Student: The target is the calponin-homology domain of human smoothelin-like protein 2. Its sequence is: SSIKQILLEWCRSKTLGYQHVDLQNFSSSWSDGMAFCALVHSFFPDAFDYNSLSPTQRQKNFELAFTMAENLANCERLIEVEDMMVMGRKPDPMCVFTYVQSLYNHLR

The binder is a nanobody, which starts as: QLQLVESGGGLVQAGGSMRLSCAASGSIGKYIQGWHRQAPGKQRELVAAILVDTTEYDDSVKGRFTISRDNTKNTVYLQMNSLKVEDTAVYYCARRRAGRPYFDYWGQGTQVTVSS

Backbone model:
Amino acid sequence: SSIKQILLEWCRSKTLGYQHVDLQNFSSSWSDGMAFCALVHSFFPDAFDYNSLSPTQRQKNFELAFTMAENLANCERLIEVEDMMVMGRKPDPMCVFTYVQSLYNHLR
Amino acid sequence: QLQLVESGGGLVQAGGSMRLSCAASGSIGKYIQGWHRQAPGKQRELVAAILVDTTEYDDSVKGRFTISRDNTKNTVYLQMNSLKVEDTAVYYCARRRAGRPYFDYWGQGTQVTVSS
Repeated sequence: SSIKQILLEWCRSKTLGYQHVDLQNFSSSWSDGMAFCALVHSFFPDAFDYNSLSPTQRQKNFELAFTMAENLANCERLIEVEDMMVMGRKPDPMCVFTYVQSLYNHLR
Repeated sequence: QLQLVESGGGLVQAGGSMRLSCAASGSIGKYIQGWHRQAPGKQRELVAAILVDTTEYDDSVKGRFTISRDNTKNTVYLQMNSLKVEDTAVYYCARRRAGRPYFDYWGQGTQVTVSS
């Protein structure tokens, strides 16, 4: 298995049972911010109410996830919220993979 | 003003090796750095890119070329092994922000010529 496959399976494992998360890749699966929120929440379940989130509120979801990872896990932003919004439904997998790898290193 | 300056190009025999360098006048930290090439009469094409420790390669160079970086020198490298005549081109380094679709700063290029 590749490093990408191993990382994706880790993300799936941590987000098992989270609504609105279906991780198939390092691009479109992350485009609404729910997967980022789920991953961070899996390590900090008291930090925010995951069940109140909506996949339609993309900007809010990115801001929450990136802020919580930064504040709680010392995982600095690699991708700005504005950049995720601009990339739309097919964010650059190089950017997403690199940031998720940083999340892995800081959350695990 | 960000400047990107390529060096290391020249003439090399097929099967040989060459290392290109791209010195940046500022931090390369959280930017995507890329090497592109343009052969005569052809479109410029992305050869390799790096973001932090993540690398990507065009299929035509996988296993032969390695992109790397040294943050302390703000320099990105392209190690080119098993060179082919088809690799002959002007090689450009370039930079883009994560989340932007195109490279916005370009070096002036360095010629690589691979002779048979």

Where do they meet?

Tutor: On helices and loops where the target's Leu78, Met94, Cys95 and Thr98 lie near acidic residues. Numbering is sequential along each chain, not by an antibody scheme. All structures and binding outcomes here are computed, not measured.

Student: The first trial is A98P, in CDR3, where alanine rests against the target's Cys95. What happens?

Tutor: It ranks slightly higher and becomes the template, the best design so far, on which the next change is made. Proline only grazes the target's Leu78, Asp83 and Cys95, so its ring may help by stiffening the loop.

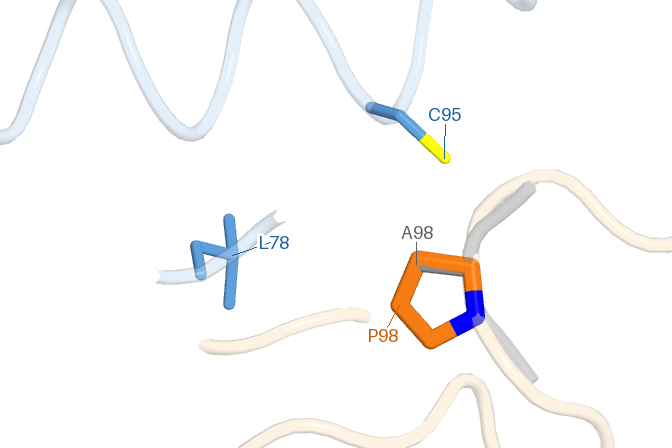
A98P, with the old side chain gray, the new one orange, and target Leu78 and Cys95 blue. Throughout, dashed lines are the polar contacts of just the one model drawn; only those that persist from model to model count as bonds in the text.

Student: What about G29R, at a CDR1 glycine with no lasting target contact?

Tutor: The ranking is about level, so the template stays. Arginine forms a salt bridge with the target's Glu76, but contacts elsewhere come and go, with the binder's Leu51 losing some packing. These effects may cancel.

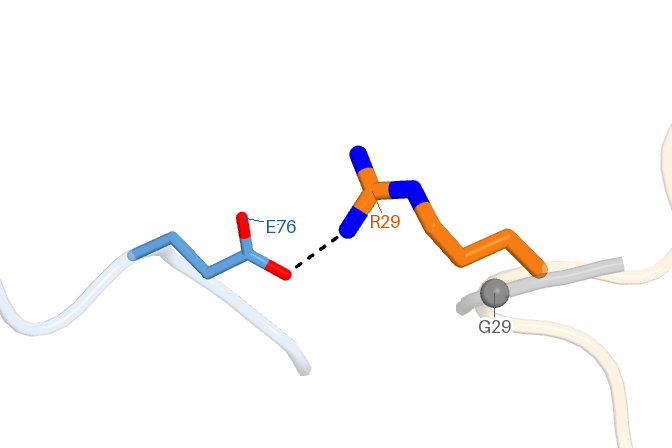
G29R beside target Glu76.

Student: R97Y replaces a CDR3 arginine that pairs with the target's Glu82 and Asp83.

Tutor: That is predicted to bind far worse. Tyrosine finds no stable partner, and the binder's Arg100 also loses its bridge to target Asp83. A neutral ring probably cannot replace a positive charge beside these acids.

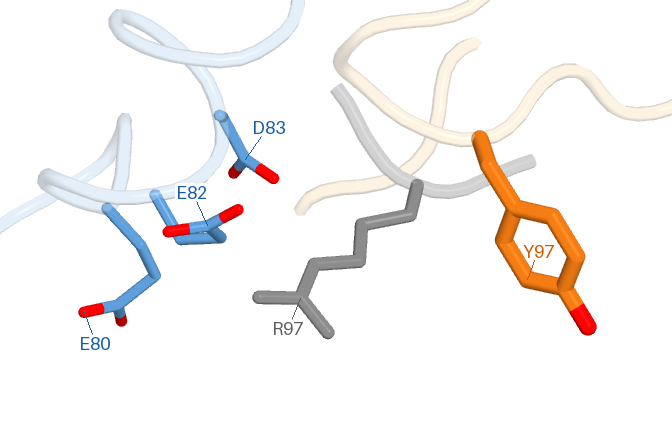
R97Y with target Glu80, Glu82 and Asp83.

Student: A49L/L51V is in CDR2. Ala49 touches the target's Met94, while Leu51 lies against its Leu78, Met94, Cys95 and Thr98.

Tutor: The pair ranks far lower, and the binder cannot be placed reliably. Shorter valine may underfill the patch, or the new leucine may crowd it; this trial cannot separate the two.

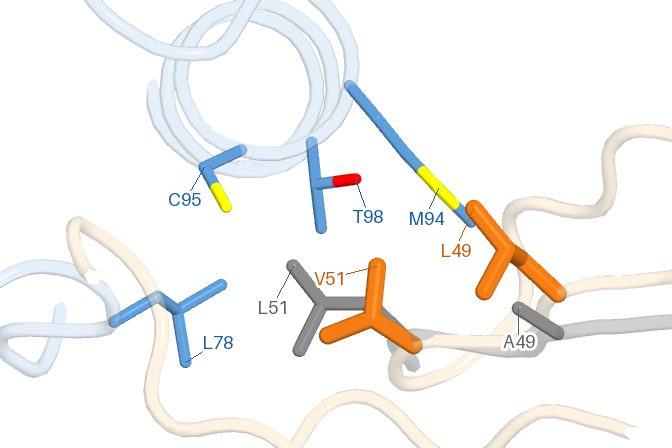
A49L/L51V with target Leu78, Met94, Cys95 and Thr98.

Student: And L51T alone, at that same leucine?

Tutor: Predicted binding is far worse, with no dependable arrangement of the complex. Threonine is smaller and more polar, which suggests this largely nonpolar patch needs leucine's reach and oily surface.

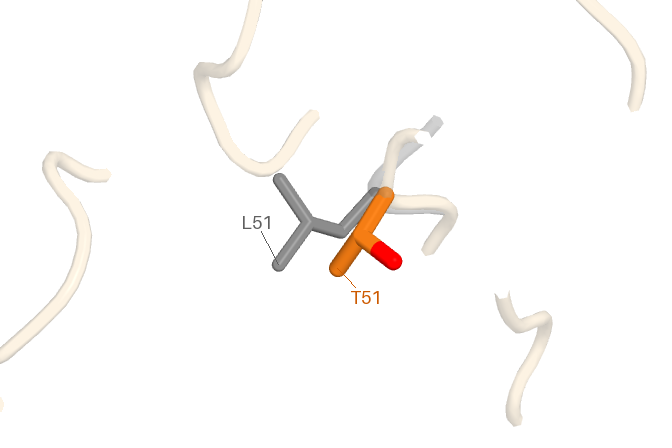
L51T, with the old binder overlaid on the new pose.

Student: R96K changes the CDR3 arginine that bridges to the target's Asp92.

Tutor: It ranks about the same and is not kept. Lysine only brushes Asp92, while the binder's Lys30 gains contacts with target Glu76 and Leu78, perhaps compensating.

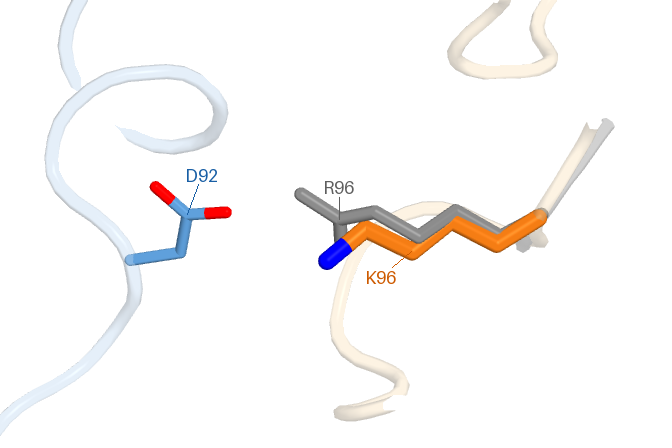
R96K beside target Asp92.

Student: How does R97K/P98K fare? Arg97 bridges to target Glu82 and Asp83, and Pro98 lightly touches the surface nearby.

Tutor: Far lower in the ranking, with no trustworthy pose. Lysine keeps the charge but lacks arginine's broad hydrogen-bonding group, and losing proline may loosen the loop. Either could be responsible.

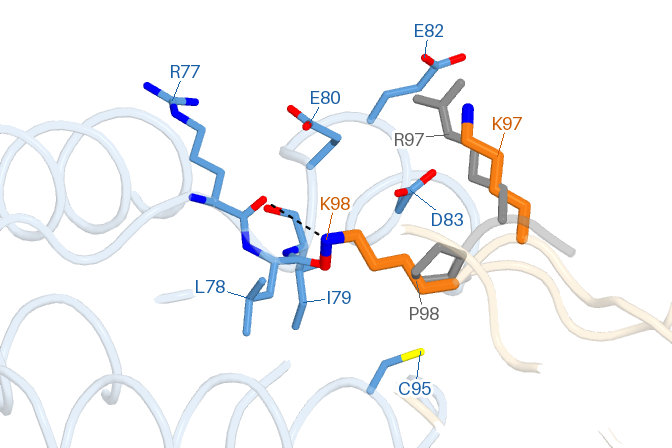
R97K/P98K with target residues including Glu82, Asp83 and Cys95.

Student: G29Y/F103Y changes CDR1 and CDR3. Neither old residue holds a target contact.

Tutor: This is predicted to bind better and becomes the template. Tyr29 lies against target Glu76 and hydrogen-bonds to it, while the binder's Lys30 takes over from Leu51 against target Leu78. Tyr103 makes no stable contact. Tyr29's combination of ring packing and hydrogen bonding may offer more than arginine does there, but neither change is tested alone.

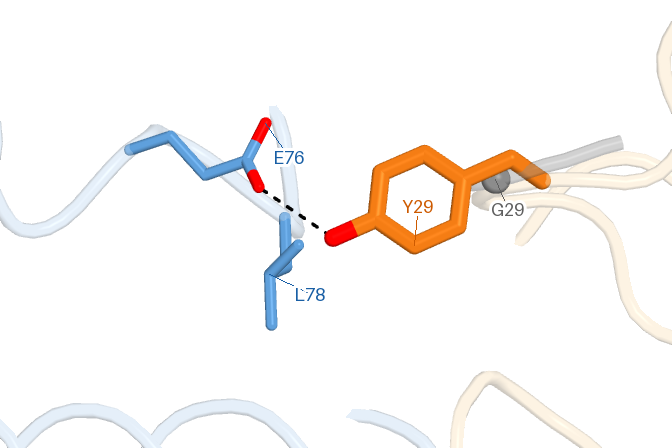
G29Y with target Glu76 and Leu78.

Student: Q33M alters a CDR1 glutamine that has no regular partner on the target.

Tutor: It ranks slightly higher and joins the template. Methionine has no such partner either, so the contacts do not explain the gain.

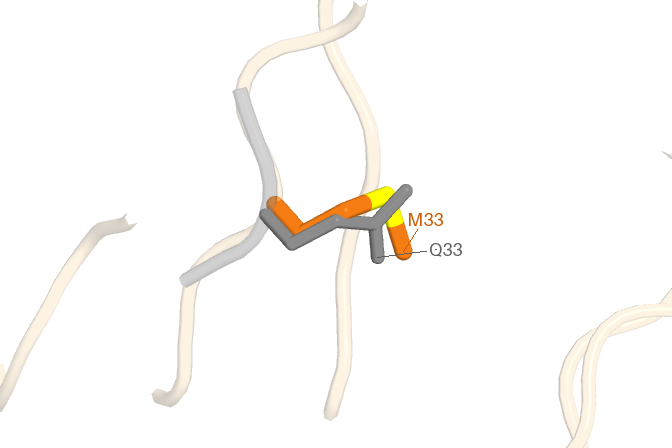
Q33M in close-up.

Student: In CDR3, Gly99 skims the target's Asp83, Val86, Met87 and Cys95. What does G99R do?

Tutor: It is predicted to bind slightly worse. Arginine bridges to target Glu82 and Asp83 and touches Val86, but the binder's Arg97 loses its bridge to Asp83, and its Val52 leaves target Leu78. The new charge may compete for acids that already have partners.

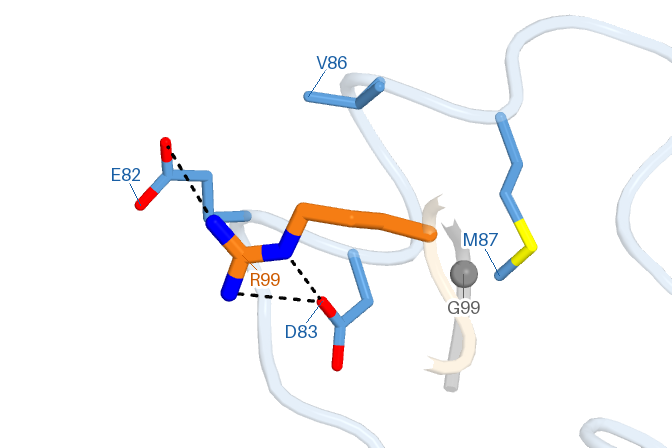
G99R with target Glu82, Asp83, Val86 and Met87.

Student: Next is L51T/E56Y. Leu51 now covers target Met94, Cys95 and Thr98, and Glu56, also in CDR2, touches Met94.

Tutor: This ranks far lower, and the binder's placement is uncertain. L51T is damaging alone on an earlier template, so it could account for the drop; tyrosine's effect is unknown.

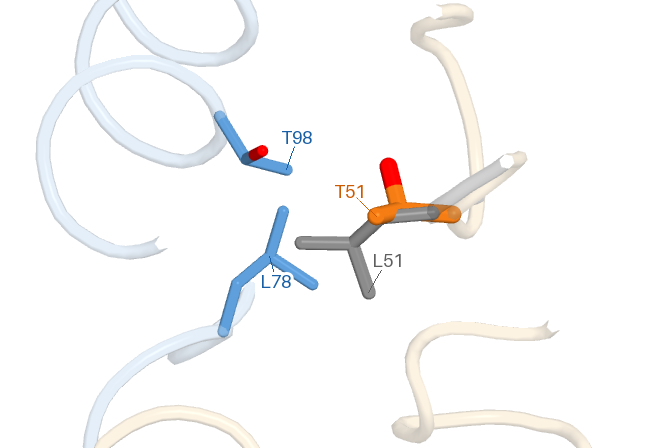
L51T with target Leu78 and Thr98, the old binder overlaid on the new pose.

Student: A49Q/L51N replaces the same leucine, along with an alanine that now just reaches target Met94.

Tutor: The prediction is far worse binding. Both new residues touch Met94, but Asn51 lacks leucine's contacts with target Cys95 and Thr98. Lost nonpolar coverage would fit the other changes at 51, though Gln49 may contribute.

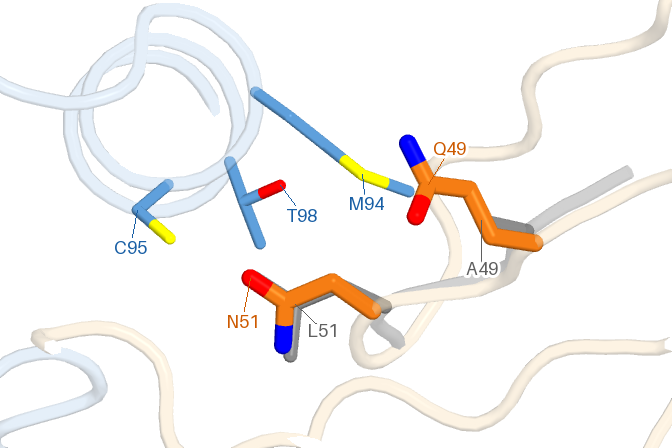
A49Q/L51N with target Met94, Cys95 and Thr98.

Student: And T55E, at a CDR2 threonine without a persistent target contact?

Tutor: The rank hardly moves, and the template stands. Glutamate does not engage the target either, which probably explains the tolerance.

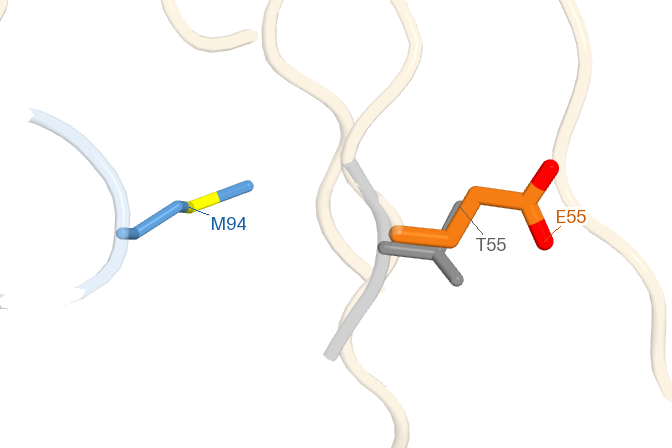
T55E with target Met94.

Student: E56I replaces the glutamate resting on target Met94.

Tutor: It ranks lower. Isoleucine still touches Met94, but the binder's Arg96 loses its salt bridge to target Asp92. The branched, nonpolar side chain may shift how the binder sits.

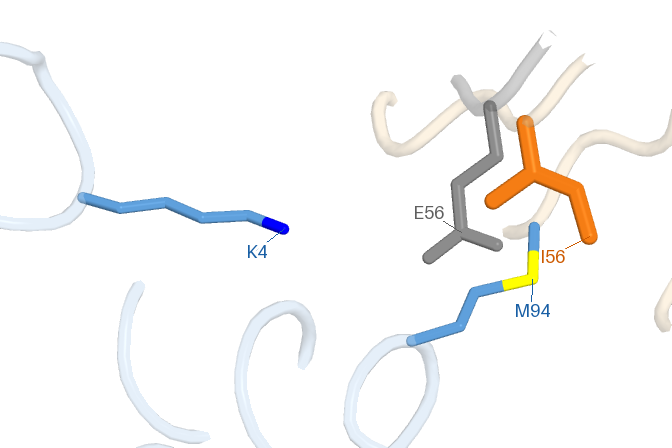
E56I with target Lys4 and Met94.

Student: Which design is best overall?

Tutor: The one carrying G29Y/Q33M/A98P/F103Y. It is predicted to bind far better than the start, with a confidently modelled interface. Its sequence is: QLQLVESGGGLVQAGGSMRLSCAASGSIYKYIMGWHRQAPGKQRELVAAILVDTTEYDDSVKGRFTISRDNTKNTVYLQMNSLKVEDTAVYYCARRRPGRPYYDYWGQGTQVTVSS

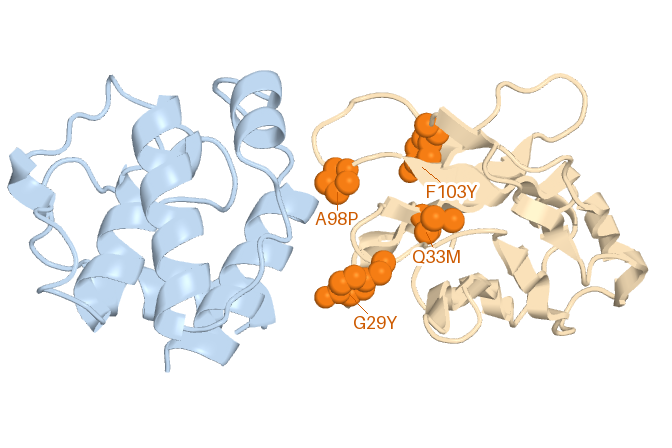
The final complex, with the target pale blue, the binder pale orange and the changed side chains as orange spheres.

Student: So what does this target want from a binder?

Tutor: The predictions favor a nonpolar centre with positive charges alongside. In CDR2, Leu51 covers target Met94, Cys95 and Thr98, supported by Val52 and by Thr54, which hydrogen-bonds to Thr98. In CDR3, Arg97 and Arg100 pair with target Glu82 and Asp83, and Arg96 with target Asp92, though lysine is tolerated at 96. In CDR1, Tyr29 and Lys30 meet the target's loop from Glu76 to Leu78. The two added tyrosines are favored as a pair, and Pro98 and Met33 each help slightly.

The predictions disfavor smaller or polar residues at binder position 51, tyrosine at 97, isoleucine at 56 and, mildly, another arginine at 99. An added salt bridge is not necessarily a gain, so check which contacts are lost with it.